Designing a nanobody against a tail assembly chaperone

The target is a tail assembly chaperone from Rhodobacterales, possibly a single domain of it.

Target sequence: MTKFILADTPRYWWPVVVNMPDTDNPGQFAERTFKVLFEPRDQDAEAAERACVLAILDVEEQLKEDRMSLAAVIKDWDEIVDTDKTPVPFNAAKVDQMLRQPWARVAVWTAYHESMAGGAHLGN

Starting nanobody, numbered sequentially along the chain: QVQLVESGGGLVQPGRSLRLSCAASGYTIGFLLTAWYRQAPGKQRELVASIFGDSDIYYADSVKGRFTISRDNGKNTVYLQMNSLKPEDTAVYYCNVRFLGYWGQGTQVTVSS

Folding the sequences together gives this model.
Amino acid sequence: MTKFILADTPRYWWPVVVNMPDTDNPGQFAERTFKVLFEPRDQDAEAAERACVLAILDVEEQLKEDRMSLAAVIKDWDEIVDTDKTPVPFNAAKVDQMLRQPWARVAVWTAYHESMAGGAHLGN
Amino acid sequence: QVQLVESGGGLVQPGRSLRLSCAASGYTIGFLLTAWYRQAPGKQRELVASIFGDSDIYYADSVKGRFTISRDNGKNTVYLQMNSLKPEDTAVYYCNVRFLGYWGQGTQVTVSS
Repeated sequence: MTKFILADTPRYWWPVVVNMPDTDNPGQFAERTFKVLFEPRDQDAEAAERACVLAILDVEEQLKEDRMSLAAVIKDWDEIVDTDKTPVPFNAAKVDQMLRQPWARVAVWTAYHESMAGGAHLGN
Repeated sequence: QVQLVESGGGLVQPGRSLRLSCAASGYTIGFLLTAWYRQAPGKQRELVASIFGDSDIYYADSVKGRFTISRDNGKNTVYLQMNSLKPEDTAVYYCNVRFLGYWGQGTQVTVSS
């Protein structure tokens, strides 16, 4: 049995499942997957971030804060390709591009919170 | 296409109740941070209540104890139960779901004797 390691900011790979409209089947969704290396915020930082977002009334400012908040916990990714099936490199511009897609942004947020809340973990 | 639709507003007398609904279509809102805001004539929009996950709930002091936020994921809907309504609760109520980038068009609540 492996002992629990007390650490403030662990890093771990986590699957992200995106449910997005299927361009070949109108009205239906298709499932896409990739992986993200998360470094989560602690409890106090999460509460502060939530309070900050709720205070923002402008939609564009809310969306910008949402992208920045998620980008801050993403440290790497894998299994993202472009239209030519070439792997997309991990960098700040590409992370922001991915998070501008509503389905991807929500999927990353969902995966992040599942990873911290002990949701549907593989092998748990 | 993602849509948020608020409903359940109306004209009621003080002390009565209304239940507002924020129904999403085109996307599953799940446990996303969802908030109700309100805007009275000539005032800025203000936060009323929010729900995050199953149990992380906030209420503004002016509504605490009278309003209850909840969600039904089977219906992809967030509710605001408004009890003991007062004239100062008169406003257009808006639903906002974080990460979707949309405000609904709002639902009017008018409380007058």

All structures and effects on binding described here are computed predictions, and none has been measured.

1. What does threonine in place of Asp56, in the nanobody's CDR2, do to the starting baseline? Computed binding stays about level. The aspartate's salt bridge to target Arg50 becomes a hydrogen bond, while the nanobody's nearby Asp54 forms its own bridge to that arginine. This substitute pairing may explain why the charge is dispensable. The baseline keeps Asp56.

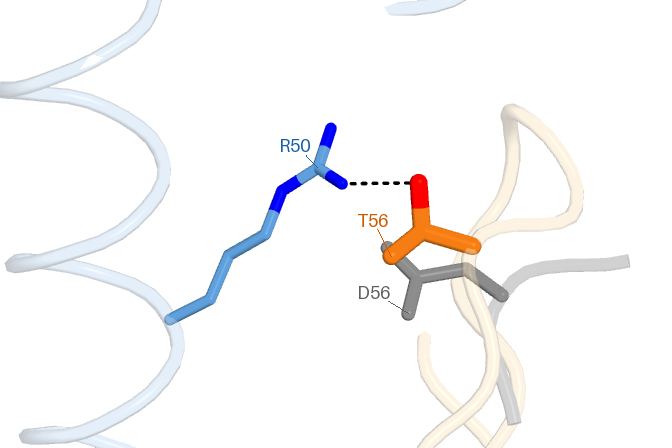
Threonine in place of Asp56 near target Arg50, with the old side chain gray, the new one orange and the target's residues blue. The close-ups each come from a single predicted structure, whose polar contacts are dashed; the text follows the consensus of the predictions, so the two can differ.

2. How does isoleucine in place of Gly101 in CDR3 fare? Predicted affinity hardly moves. The glycine only grazes target Val59 and Leu63, and isoleucine finds no lasting contact, so the added hydrophobic bulk seems to go unused. Glycine stays.

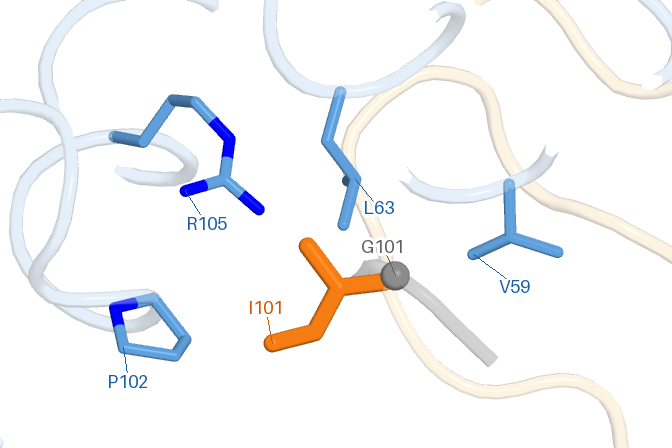
Isoleucine in place of Gly101, with target Val59, Leu63, Pro102 and Arg105.

3. What about valine in place of Ser50 in CDR2? Binding is predicted to be much the same. Both small side chains rest against target Leu54. Valine should suit a leucine neighbor, but the salt bridge from nanobody Asp56 to target Arg50 disappears, perhaps offsetting any benefit. The baseline is unchanged.

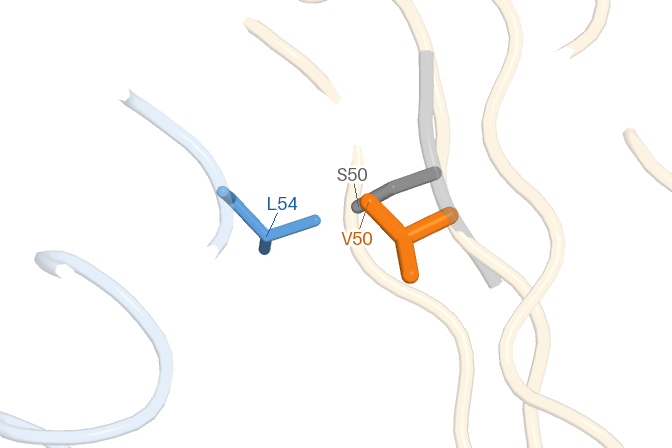
Valine in place of Ser50, beside target Leu54.

4. What follows from tyrosine in place of Arg98 in CDR3? Computed binding goes down. Arginine lies against target Val53 and forms a salt bridge with target Asp66. Tyrosine touches both but has no charge to pair with the aspartate, a likely cause of the drop. Next door, nanobody Phe99 also loses its backbone hydrogen bond to Asp66 and its contact with target Leu70. Arginine is retained.

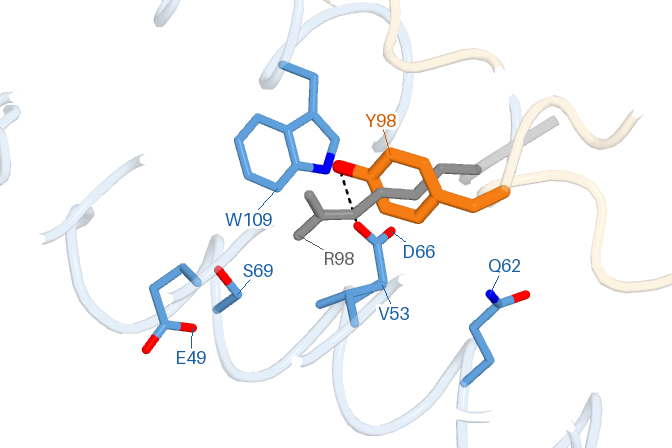
Tyrosine in place of Arg98, with target Val53, Gln62 and Asp66 among its surroundings.

5. Does glycine in place of Phe31 in CDR1 matter? There is no clear predicted change. The phenylalanine only brushes target Trp109, while glycine makes a backbone-to-backbone hydrogen bond with target Leu122. The ring apparently contributes little, or the new bond makes up for it. The mutation is not adopted.

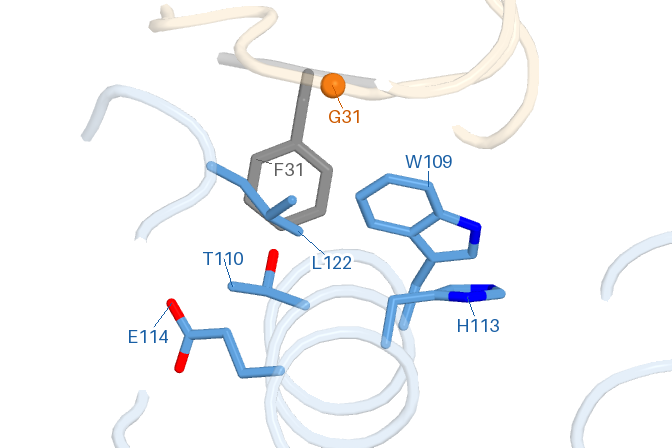
Glycine in place of Phe31, with target Trp109, His113 and Leu122.

6. How does the design respond to asparagine in place of Arg98? The result is a large predicted loss. The nanobody can no longer be placed reliably on the target, so the new contacts are unknown. A short, neutral side chain presumably cannot replace arginine's reach along target Val53 or its charge at target Asp66. Arg98 remains.

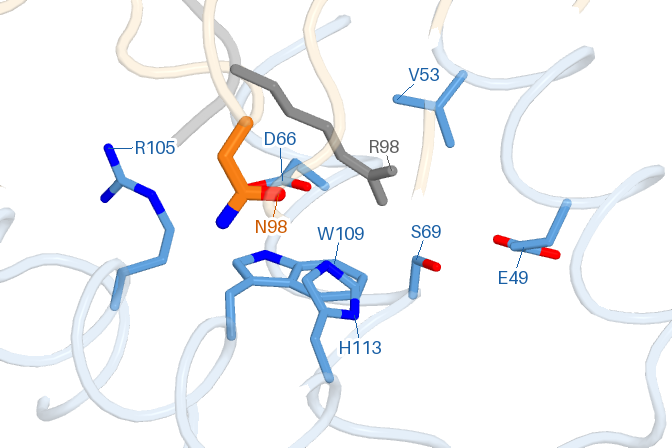
Asparagine in place of Arg98, with target Val53 and Asp66.

7. What happens with asparagine in place of Ser50? This mutation is expected to reduce affinity. Asparagine still meets target Leu54, but its polar amide may fit that hydrophobic surface less well than the more compact serine or valine. Farther away, contacts rearrange, and nanobody Tyr27 and Leu32 leave target Val106 and Trp109, respectively. The baseline keeps serine.

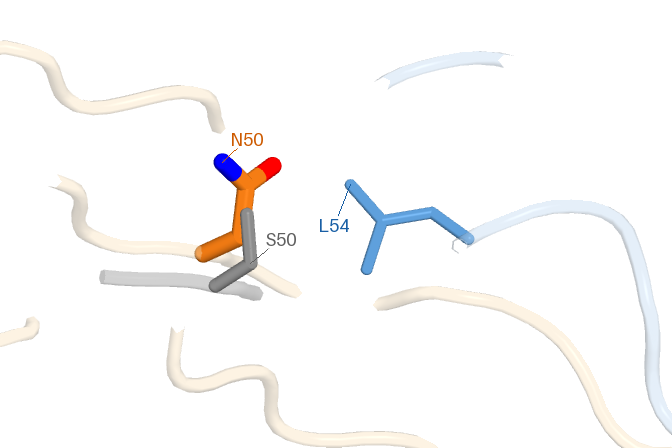
Asparagine in place of Ser50, next to target Leu54.

8. What is the effect of tryptophan in place of Phe31? Computed binding goes up. Where phenylalanine skims target Trp109, the larger indole ring settles against it, although nanobody Leu32 loses touch with target Val106. The broader aromatic surface probably fills space that neither phenylalanine nor glycine uses well. Trp31 enters the baseline.

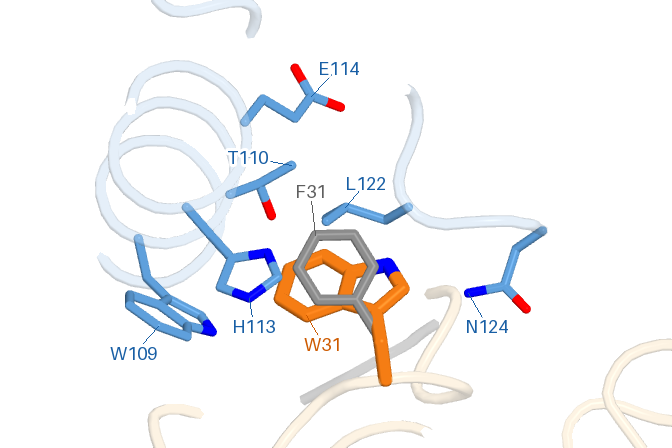
Tryptophan in place of Phe31, with target Trp109, Thr110, His113 and Glu114.

9. What does serine in place of Thr28, also in CDR1, bring? It brings a large predicted gain. Threonine has no persistent target contact and serine only grazes target Val106, so the effect is probably indirect. Nanobody Trp31 trades its packing against target Trp109 for a backbone hydrogen bond to it and reaches target Ala117, while nanobody Leu32 returns to Val106. Removing a methyl group may let the loop sit more favorably. Ser28 is carried forward alongside Trp31.

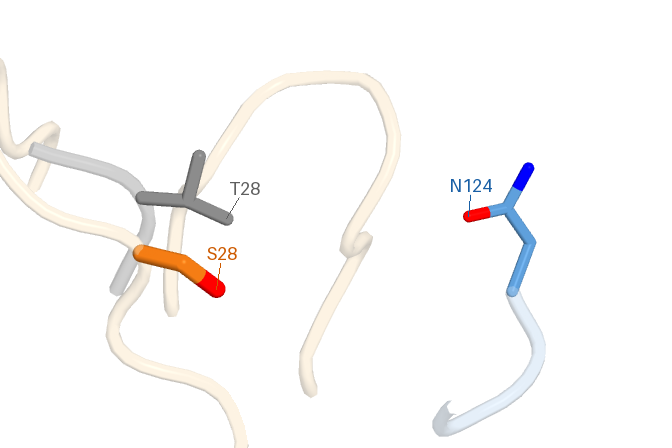
Serine in place of Thr28, with target Asn124.

10. And leucine in place of Ser28? Computed binding goes down sharply. Serine's light touch on target Val106 is gone, and leucine makes no regular contact of its own. Nanobody Trp31 loses its hydrogen bond to target Trp109 and its contact with target Ala117. As serine outperforms both threonine and leucine, the loop seems to need a small residue here. Serine stays.

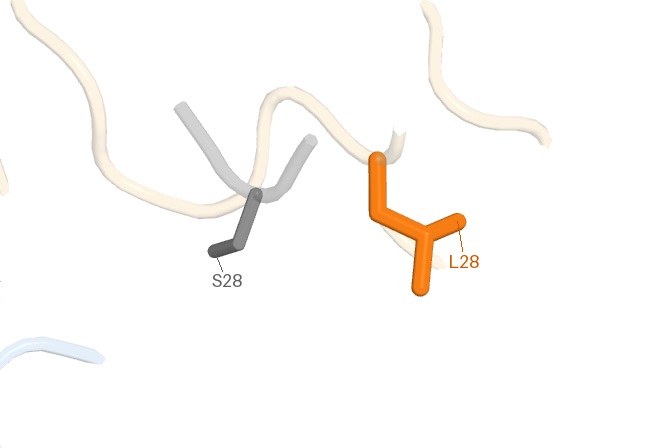
Leucine in place of Ser28, with no target residue close enough to be drawn.

11. How does glutamine in place of Phe99 in CDR3 turn out? It is predicted to diminish binding greatly. Phenylalanine nestles among target Asp66, Leu70, Arg105 and Trp109, and its backbone hydrogen-bonds to Asp66 and Arg105. Glutamine keeps only the bond to Arg105 and the contact with Trp109, and the salt bridge from nanobody Arg98 to Asp66 breaks too. A flexible, polar side chain seems a poor filler for this pocket. Phe99 is kept.

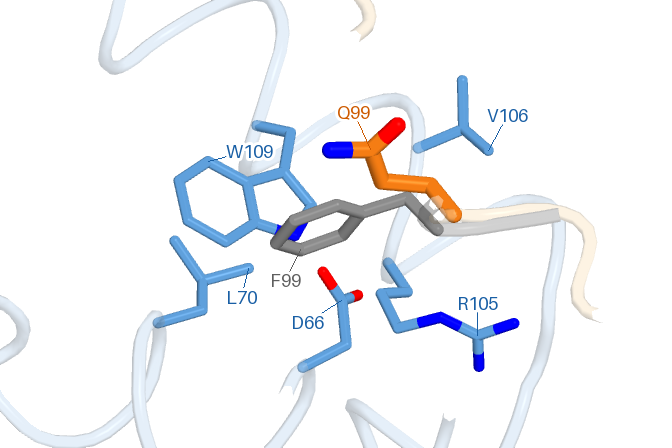
Glutamine in place of Phe99, with target Asp66, Leu70, Arg105 and Trp109.

12. What comes of arginine in place of Asp56? A steep predicted loss follows. The salt bridge to target Arg50 gives way to two positive charges close together. Since neutral threonine is tolerated in round 1, repulsion is a likelier cause than the missing bridge alone. The baseline retains aspartate.

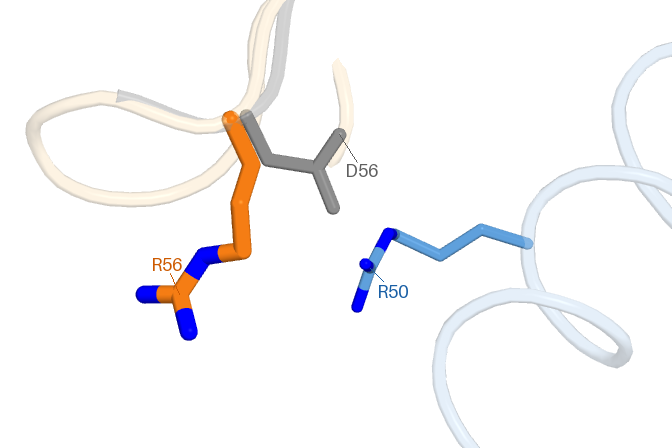
Arginine in place of Asp56, near target Arg50.

13. Where does tryptophan in place of Leu100 in CDR3 lead? It is expected to reduce affinity substantially. Leucine lightly touches target Leu63, Arg105 and Val106, and tryptophan merely skims the latter two. The whole nanobody shifts, taking its Trp31 away from target Trp109 and Ala117 and its Leu32 away from Val106. The indole may be too bulky for the original fit. Leucine remains.

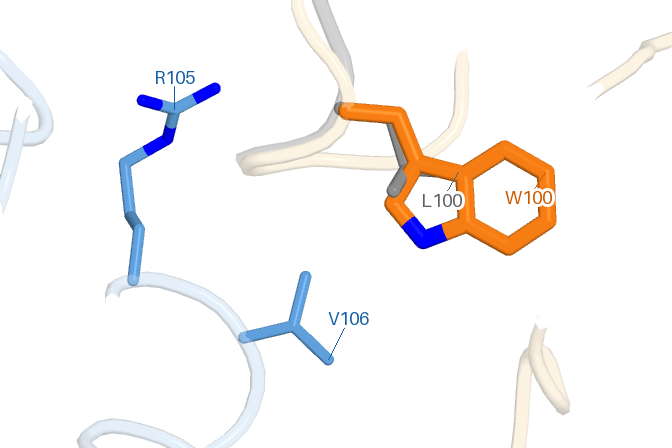
Tryptophan in place of Leu100, with target Arg105 and Val106.

14. What does methionine in place of Tyr27 in CDR1 do? Computed binding falls. Tyrosine lies against both Trp103 and Val106 of the target, whereas methionine holds only Val106. Nanobody Trp31 and Leu32 also lose packing contacts. A flat ring probably bridges these target residues, and supports the loop, better than a flexible chain. Tyr27 stays.

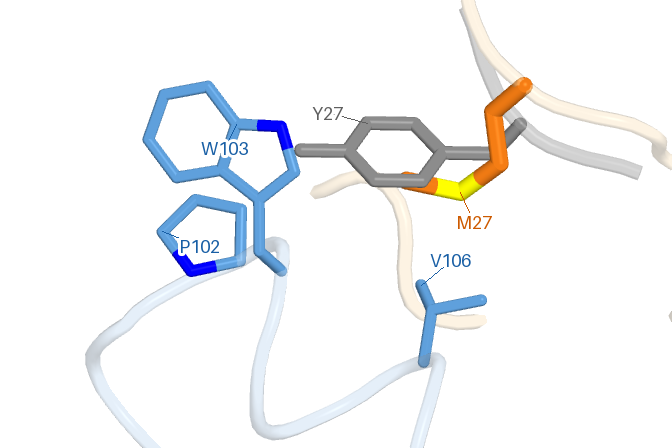
Methionine in place of Tyr27, with target Pro102, Trp103 and Val106.

15. What about tyrosine in place of Phe99? The outcome is a large predicted loss. The contacts do not explain it, since tyrosine keeps the same backbone hydrogen bonds and the same packing against target Asp66, Leu70, Arg105 and Trp109. Possibly the pocket accommodates a polar hydroxyl poorly, in keeping with the glutamine result. The baseline is unaltered.

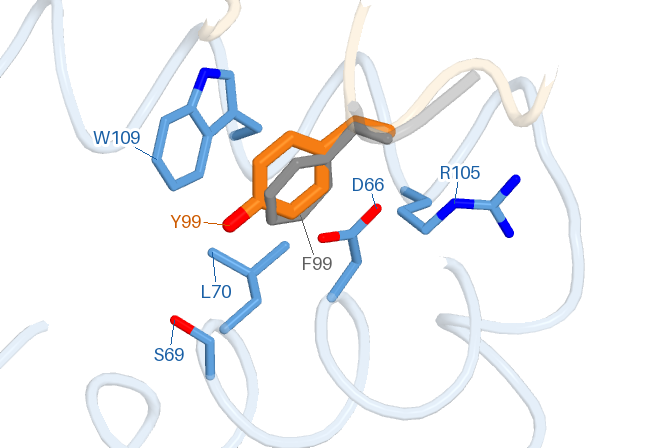
Tyrosine in place of Phe99, with target Asp66, Ser69, Leu70, Arg105 and Trp109.

16. How does arginine in place of Phe99 compare? Predicted binding drops heavily. Arginine forms salt bridges with target Glu49 and Asp66, but gives up phenylalanine's packing against target Leu70 and Arg105 and its backbone bond to Asp66. New charge pairs apparently cannot make up for a well-fitted nonpolar ring. Phenylalanine is again retained.

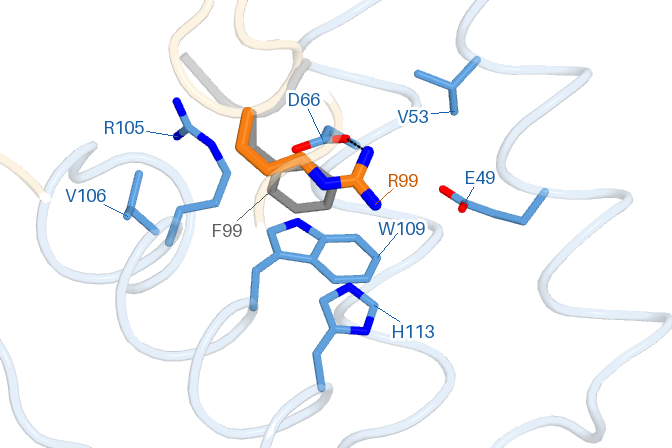
Arginine in place of Phe99, with target Glu49, Asp66, Arg105 and Trp109.

17. What results from lysine in place of Gly30 in CDR1? The mutation is expected to enhance affinity. Glycine brushes target Leu122, while lysine has no stable partner, and nanobody Trp31 and Asp54 both lose contact with Leu122. These contacts offer no explanation for the improvement. Lys30 joins the baseline.

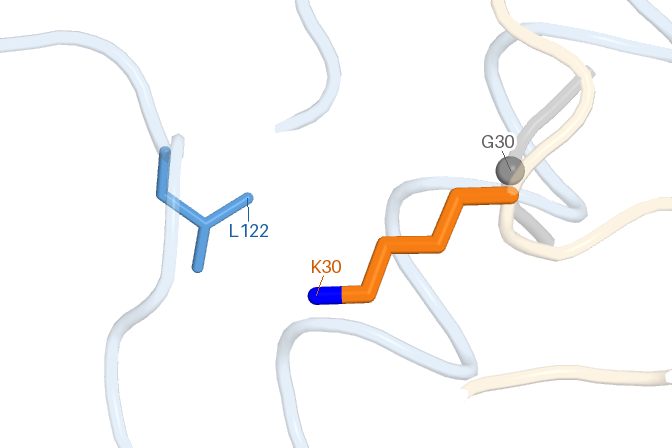
Lysine in place of Gly30, with target Leu122.

18. What happens with leucine in place of Arg98? Computed binding goes down by a wide margin. In this baseline, arginine hydrogen-bonds to the backbone of target Val53 and Gln62, lies against both, and pairs with target Asp66. Leucine preserves the packing against Val53 and Gln62 but none of the polar bonds, and nanobody Asn96 loses its hydrogen bond to Gln62. As with tyrosine and asparagine, the missing charged tip is the likely problem. Arg98 stays.

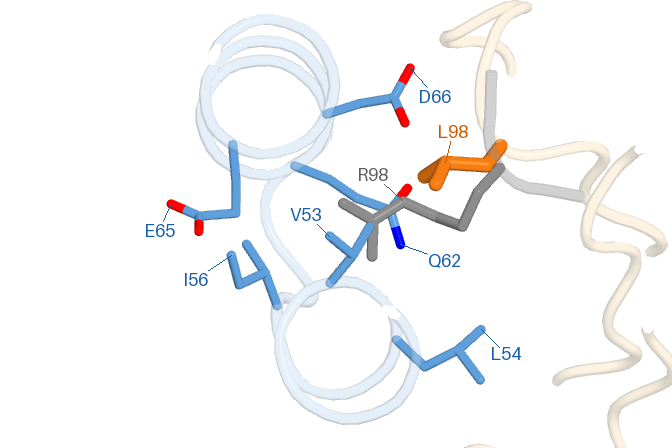
Leucine in place of Arg98, with target Val53, Gln62 and Asp66.

The best design overall carries Ser28, Lys30 and Trp31, all in CDR1. It has a confidently modelled interface and a large predicted gain over the start.

Final nanobody: QVQLVESGGGLVQPGRSLRLSCAASGYSIKWLLTAWYRQAPGKQRELVASIFGDSDIYYADSVKGRFTISRDNGKNTVYLQMNSLKPEDTAVYYCNVRFLGYWGQGTQVTVSS

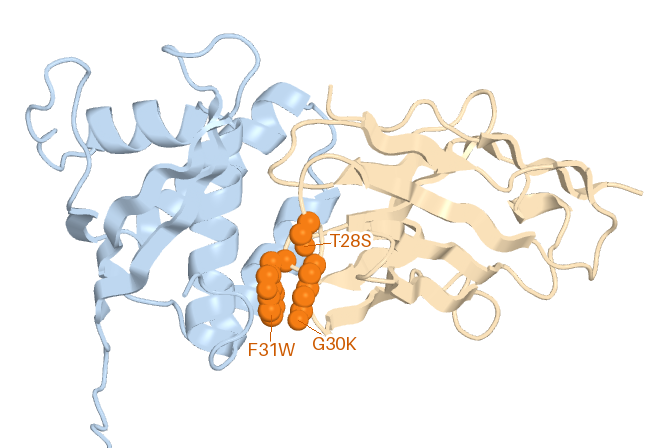
The whole final complex, with the target pale blue, the nanobody pale orange and the side chains that differ from the start as orange spheres.

What does this target want from a binder? The predictions favor a CDR3 anchored by Arg98, whose length and charge suit target Val53, Gln62 and Asp66, and by Phe99, whose nonpolar ring sits against target Leu70, Arg105 and Trp109. Every replacement tried at either position lowers computed binding.

In CDR1, they favor an aromatic residue at 27 against target Trp103 and Val106, a small serine at 28, and tryptophan at 31 along target His113, Glu114 and Ala117. Lysine at 30 is also preferred, for unclear reasons. In CDR2, position 50 does best with a compact side chain beside target Leu54, and position 56 with an acidic or neutral polar one facing target Arg50. Nanobody Leu33, Tyr37, Leu47 and Phe52 also line the modelled interface, though their importance is untested.

The predictions argue against added bulk at 28 or 100, an amide at 50, a positive charge at 56, a neutral residue at 98, and polar groups at 99, even a single hydroxyl.